Client: How does a small helical binder grip a site made of loops rich in arginine, histidine and tyrosine, with charges, rings and backbone groups all needing partners? The target is a phosphoesterase from a Lachnospiraceae bacterium.

Its sequence: MKILIVSDTHGYNDTMYSVIARESPFDILIHCGDIEGEYDRLRTKVDCTLHVVAGNNDYDTDMERIKVIDIGNYRAVITHGHRYHLYSGYDPLFYLAAENHADYVIFGHTHVPVIHEEGPVTLINPGSLTYPRQHGRVPTYIVGTMENGKKPEFEIRQI

The starting minibinder: SPEVGQYLDAIDDYMYDNDDTVSQASKDAFYAAVNLYVEYPGDQAELDYMEDDIAKINPDDHPELYQMFVELYELLKQ

Folding the sequences together gives this model.
Amino acid sequence: MKILIVSDTHGYNDTMYSVIARESPFDILIHCGDIEGEYDRLRTKVDCTLHVVAGNNDYDTDMERIKVIDIGNYRAVITHGHRYHLYSGYDPLFYLAAENHADYVIFGHTHVPVIHEEGPVTLINPGSLTYPRQHGRVPTYIVGTMENGKKPEFEIRQI
Amino acid sequence: SPEVGQYLDAIDDYMYDNDDTVSQASKDAFYAAVNLYVEYPGDQAELDYMEDDIAKINPDDHPELYQMFVELYELLKQ
Repeated sequence: MKILIVSDTHGYNDTMYSVIARESPFDILIHCGDIEGEYDRLRTKVDCTLHVVAGNNDYDTDMERIKVIDIGNYRAVITHGHRYHLYSGYDPLFYLAAENHADYVIFGHTHVPVIHEEGPVTLINPGSLTYPRQHGRVPTYIVGTMENGKKPEFEIRQI
Repeated sequence: SPEVGQYLDAIDDYMYDNDDTVSQASKDAFYAAVNLYVEYPGDQAELDYMEDDIAKINPDDHPELYQMFVELYELLKQ
């Protein structure tokens, strides 16, 4: 199983579609929010399982703010992360994981890539393909791979 | 520092609540502050970048937001 995780594209989608083409084939695409009007078009451009959550800039939308999914025998909760006060630590995300019995929290908002293991929970942020904020400001995304009977493995990739 | 994180969260919430009226200069100052907090603590080039962005903000537009940026900059400069 192959999972593509992207976030915070902010309506400038050329890089996202280049990543989709580069990483094809894959089984699941996750967009962690601030897609800003591209959801309906993206849905027509891929034939994989698609999960998109609403970000802080996805105003007046029917997209869910939180999604809970299963990745094999593991559970992930997906949220954009706005209003979780991400600059004061990750406690609110760990509470969200506990509330949903999740092994993973997959989020965005900060535009900074993160893979952070703490106890039974792993926090995952793909960063931004459009407006990266980490040093070097290289666009990033995440690829997850899972072999049968194994835990999913996640890797930050750069453009 | 926990104070820096608290200012970043307050500014993030304020800009979310006022998205239609917050200037691009305010958004740019926030991005510079996040870079200083996450990747470049104490980096003089990022400090100068943030200072330049704050100087572009009209202090009469959202004066409470402007004051939070000034206070945050002083914390990051320490």

Consultant: All the structures and changes in binding here come from computation, not experiment. The binder's first helix meets target Asn56, His109 and the loop from His82 to Ser88. Its second reaches target Tyr87 and Arg133 to His135, and its third reaches Arg137.

Client: Round one changes binder glutamate 39 to histidine. The glutamate, in helix two, rests against target Gln134 and His135.

Consultant: Predicted affinity is lower. The binder sits differently, and His39 finds no lasting partner. The ring may fit poorly where the flexible glutamate lies.

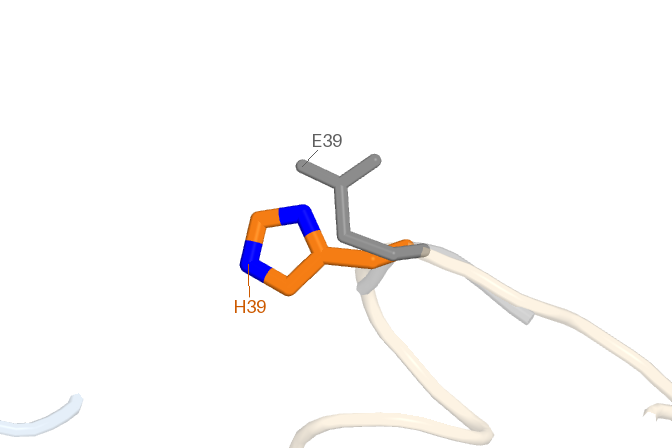
Glutamate 39 to histidine, with the old binder laid onto the new pose: old side chain gray, new orange, and no target residue (otherwise blue) near enough to draw. Only one of the repeated predictions is pictured each time, with dashes for its possible hydrogen bonds; the description keeps to bonds found in a majority of the models.

Client: What about glutamate 39 to leucine, facing the same target pair?

Consultant: This is predicted to be harmful, and no reliable binding arrangement emerges. A purely hydrocarbon side chain may be a poor match for this polar loop.

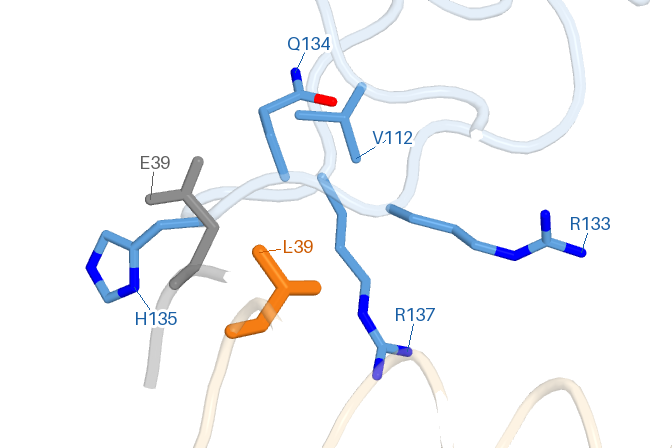
Glutamate 39 to leucine, with target Val112, Arg133, Gln134, His135 and Arg137.

Client: In helix one, binder Leu8 lies against target Tyr87. How does leucine 8 to glutamine fare?

Consultant: Predicted affinity is much lower, and the binder's placement becomes uncertain. Leucine offers the aromatic ring a nonpolar surface, which an amide probably cannot replace.

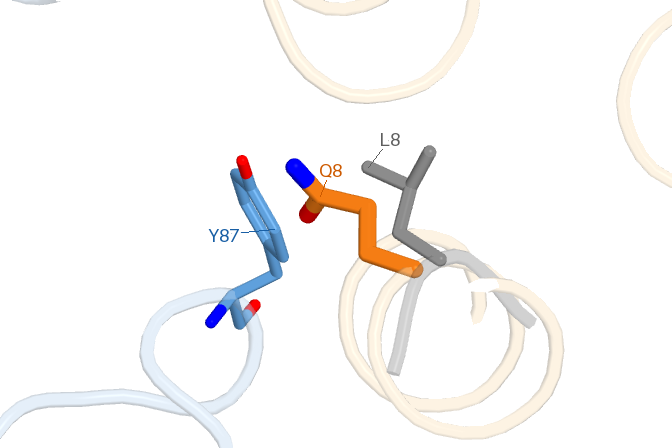
Leucine 8 to glutamine beside target Tyr87, with the variant laid onto the parent's pose.

Client: Next is aspartate 9 to alanine. Binder Asp9 touches target His85 and Tyr87, and hydrogen bonds to Ser88 and the backbone of Tyr87 and Ser88.

Consultant: It is predicted to be harmless, with no real gain, so the parent stays. The binder shifts, and Ala9 only grazes Tyr87. Binder Asp12 trades target His109 for Tyr87, while binder Tyr16 leaves target Asn56 and His82 for Tyr84 and the Arg83 backbone. These new contacts may offset the losses.

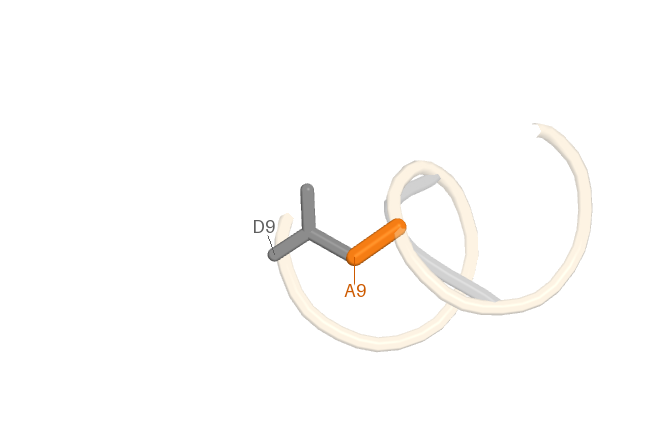
Aspartate 9 to alanine, with the old binder laid onto the new pose and no target residue near enough to draw.

Client: And aspartate 12 to asparagine? That helix-one aspartate hydrogen bonds to target His109.

Consultant: The substitution is predicted to be harmful, leaving no well-defined pose. Asparagine has nearly the same shape, so the charge or the hydrogen-bonding pattern of the carboxylate probably matters.

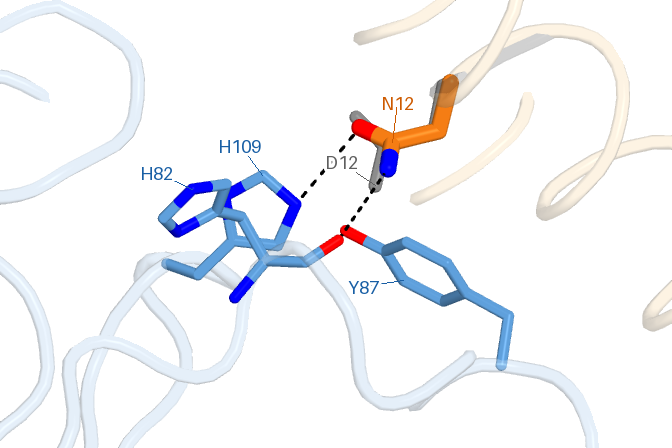
Aspartate 12 to asparagine, with target His82, Tyr87 and His109.

Client: Its neighbor Asp13 leans on target Arg83 and hydrogen bonds to His85. What does aspartate 13 to glutamine do?

Consultant: Predicted affinity is about unchanged, and the parent is retained. In a shifted pose, Gln13 just brushes His85 and binder Asp9 loses part of its hold. Possibly in compensation, binder Asp12 meets target Tyr87, binder Tyr16 meets His85, and binder Asp19 hydrogen bonds to target Asn56.

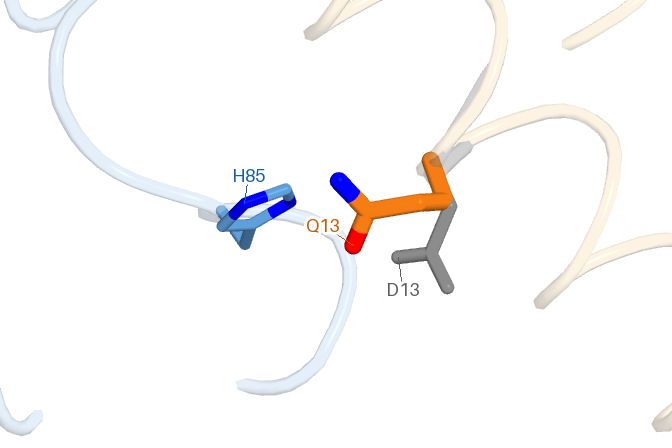
Aspartate 13 to glutamine near target His85, with the old binder laid onto the new pose.

Client: Further along that helix, Asp17 forms a salt bridge with target Arg83. How about aspartate 17 to glutamine?

Consultant: Predicted affinity is lower, with no dependable placement. Glutamine can hydrogen bond but cannot balance arginine's charge, which is the likely cost.

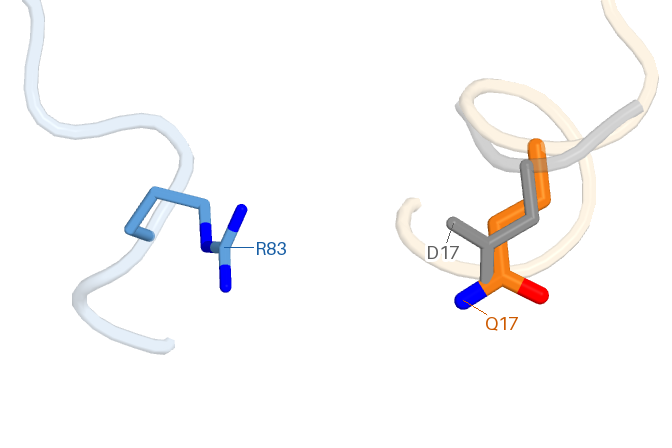
Aspartate 17 to glutamine, with target Arg83.

Client: And aspartate 17 to arginine, at that same salt bridge?

Consultant: It is predicted to be very harmful. The pose is again unresolved, but a positive charge facing Arg83 would be expected to repel it. That fits the order here: acid, then neutral amide, then base.

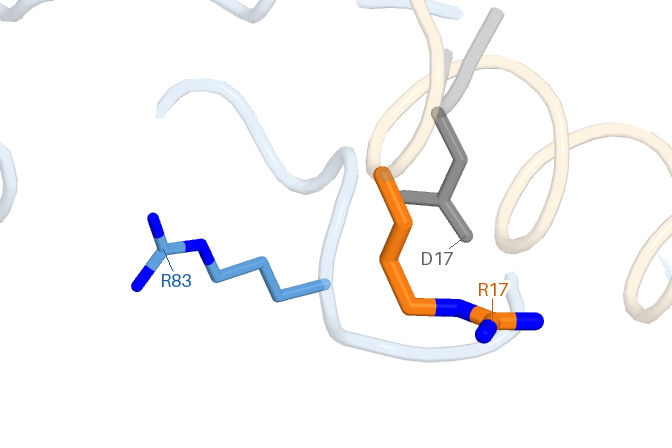
Aspartate 17 to arginine, with target Arg83.

Client: Round nine changes glutamate 39 to threonine, back beside target Gln134 and His135.

Consultant: Predicted affinity is higher, and this variant becomes the parent. Thr39 stays against His135 and hydrogen bonds to the backbone of target Arg133. Its short side chain seems to position a hydroxyl for a bond that glutamate, histidine and leucine do not supply.

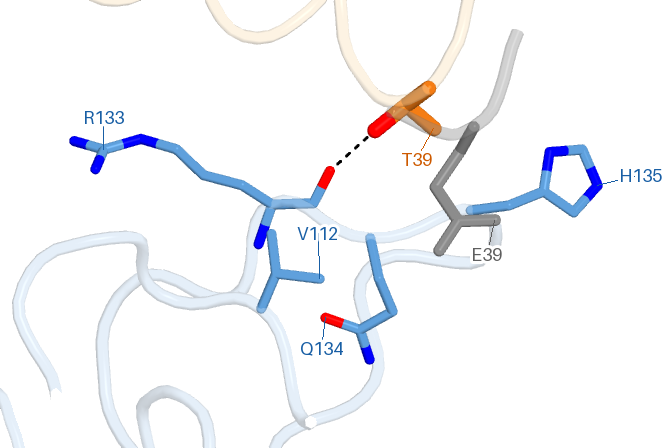
Glutamate 39 to threonine, with target Val112, Arg133, Gln134 and His135.

Client: Binder Gly5, early in helix one, only skims target Tyr87 and Ser88. What happens with glycine 5 to serine?

Consultant: Predicted affinity is far lower, and the binder has no clear seat. Glycine may let the helix approach this loop so closely that even a small side chain crowds it.

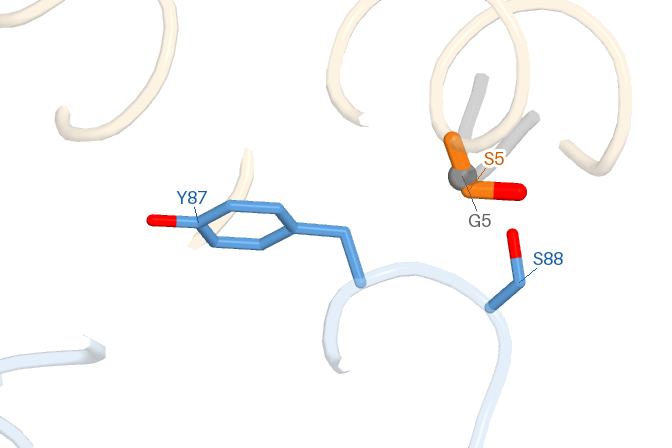
Glycine 5 to serine, with target Tyr87 and Ser88.

Client: Now tyrosine 37 to histidine, in helix two. The tyrosine presses against target Tyr87 and hydrogen bonds to its backbone.

Consultant: That is predicted to be strongly harmful. His37 keeps the backbone bond but loses the packing, suggesting that the larger ring's contact matters and the bond alone is insufficient.

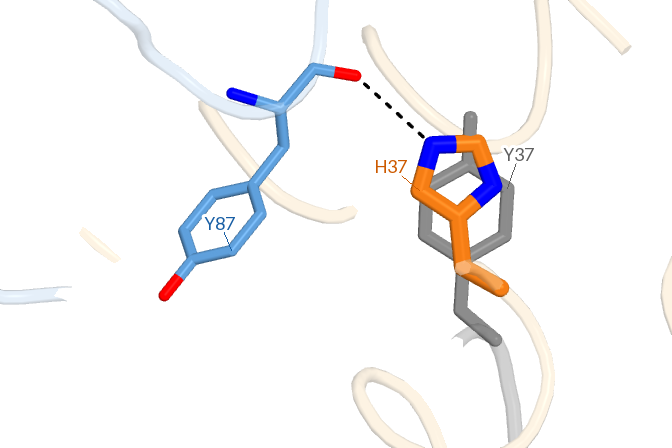
Tyrosine 37 to histidine, with target Tyr87.

Client: In this parent, binder Asp13 hydrogen bonds to target His85. How does aspartate 13 to asparagine compare?

Consultant: Predicted affinity is much lower, with no trustworthy pose. Lost charge cannot be the whole explanation, since glutamine is tolerated in the earlier parent. Perhaps glutamine permits a rearrangement that asparagine does not, but the contacts leave this unsettled.

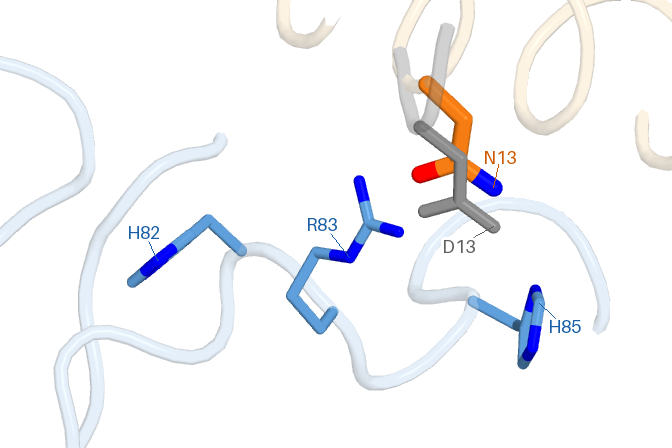
Aspartate 13 to asparagine, with target His82, Arg83 and His85.

Client: What of aspartate 9 to valine? Binder Asp9 retains its contacts with target His85, Tyr87 and Ser88, and now also bonds to the Leu86 backbone.

Consultant: The substitution is predicted to be very harmful, and no convincing pose remains. Alanine also removes the carboxylate, so valine's branched bulk may be the problem, perhaps obstructing the shift that alanine allows.

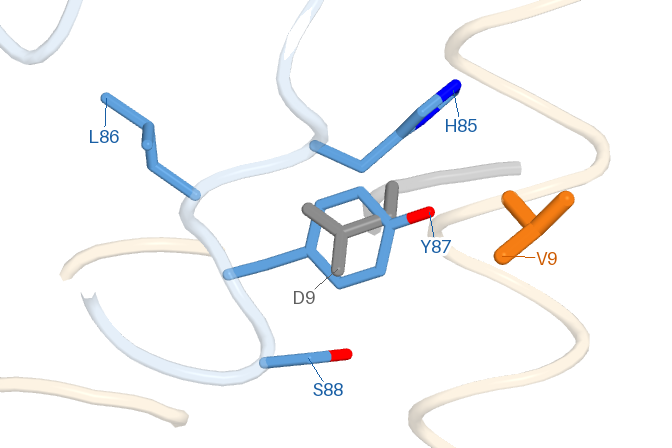
Aspartate 9 to valine, with target His85, Leu86, Tyr87 and Ser88.

Client: Binder Asn35, in helix two, makes only glancing contact with target Arg133 and Arg137. What about asparagine 35 to glutamine?

Consultant: It is predicted to be helpful and joins Thr39 in the parent. Gln35 lies against both arginines and hydrogen bonds to the Arg133 backbone. The extra methylene probably brings the amide within reach.

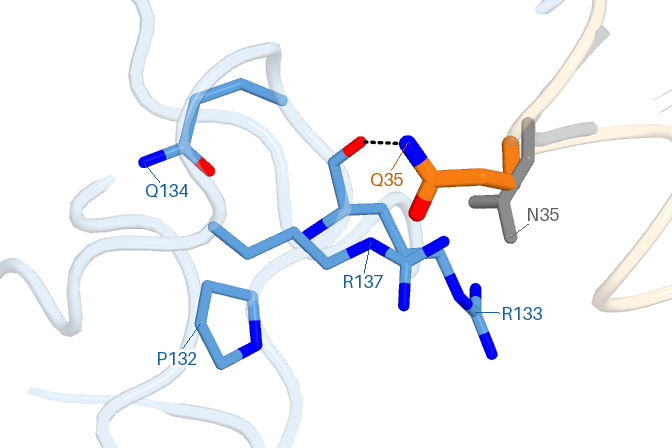
Asparagine 35 to glutamine, with target Pro132, Arg133, Gln134 and Arg137.

Client: In helix three, Glu46 forms a salt bridge with target Arg137. How does glutamate 46 to aspartate do?

Consultant: This is predicted to be harmless but no better, so Glu46 stays. The shorter acid keeps the bridge, and binder Val38 gains contact with target Arg133. Exact length seems unimportant between these acids.

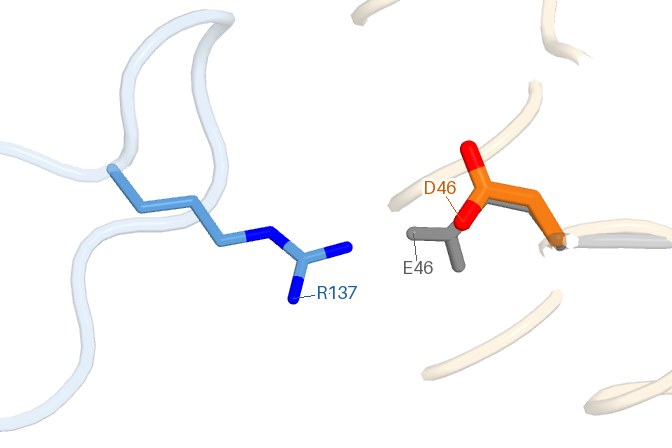
Glutamate 46 to aspartate, with target Arg137.

Client: And aspartate 19 to asparagine? This binder loop residue hydrogen bonds to target Tyr59.

Consultant: Predicted affinity is higher, and the substitution is kept. Asn19 rests against Tyr59 without that hydrogen bond. A neutral amide may be easier to shield from water beside the ring, though the contacts alone do not explain the gain.

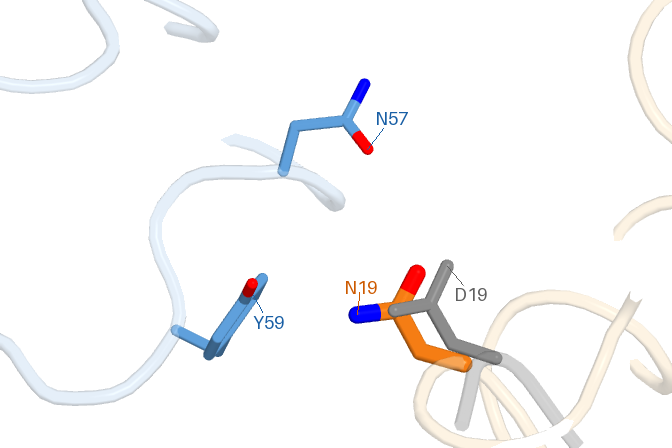
Aspartate 19 to asparagine, with target Asn57 and Tyr59.

Client: Which design comes out best overall?

Consultant: The one combining glutamate 39 to threonine, asparagine 35 to glutamine and aspartate 19 to asparagine. Its predicted affinity is much higher than the starting design's, and its interface is modelled with confidence.

Its sequence: SPEVGQYLDAIDDYMYDNNDTVSQASKDAFYAAVQLYVTYPGDQAELDYMEDDIAKINPDDHPELYQMFVELYELLKQ

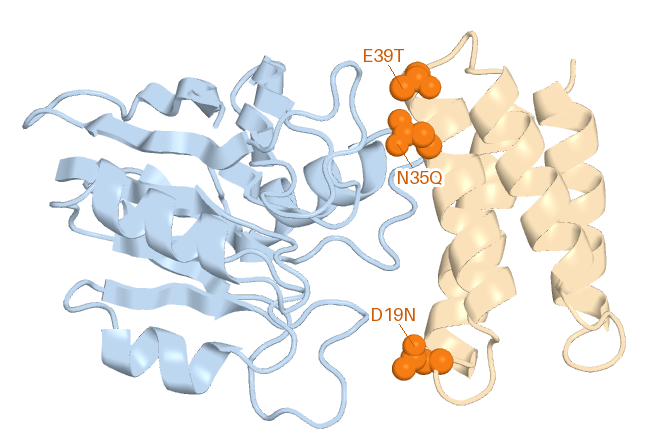
The whole final complex, with the target pale blue, the binder pale orange and side chains that differ from the start as orange spheres.

Client: So what does this target want from a binder?

Consultant: The predictions favor a close, largely nonpolar fit around target Tyr87, with binder Leu8, the full ring of Tyr37 and no side chain at position 5. Along helix one they favor aspartates: binder Asp12 for target His109, Asp17 for Arg83, and Asp9 and Asp13 for the loop around His85. Alanine at 9 or glutamine at 13 is tolerated, each with a shifted pose. Binder Tyr16, Tyr31, Val34 and Val38 also line the interface, but their importance is untested.

The predicted gains come from neutral polar residues: binder Gln35 and Thr39 at the target's Arg133 loop, and Asn19 beside target Tyr59. Thr39 bonds to the backbone when introduced, although it is not among the final design's main contacts. At binder position 46, either acid suits target Arg137.

The predictions argue against glutamine at binder position 8, serine at 5, valine at 9, asparagine at 12 or 13, histidine at 37, and histidine or leucine at 39. They also disfavor neutralizing the charge at 17, and reversing it even more.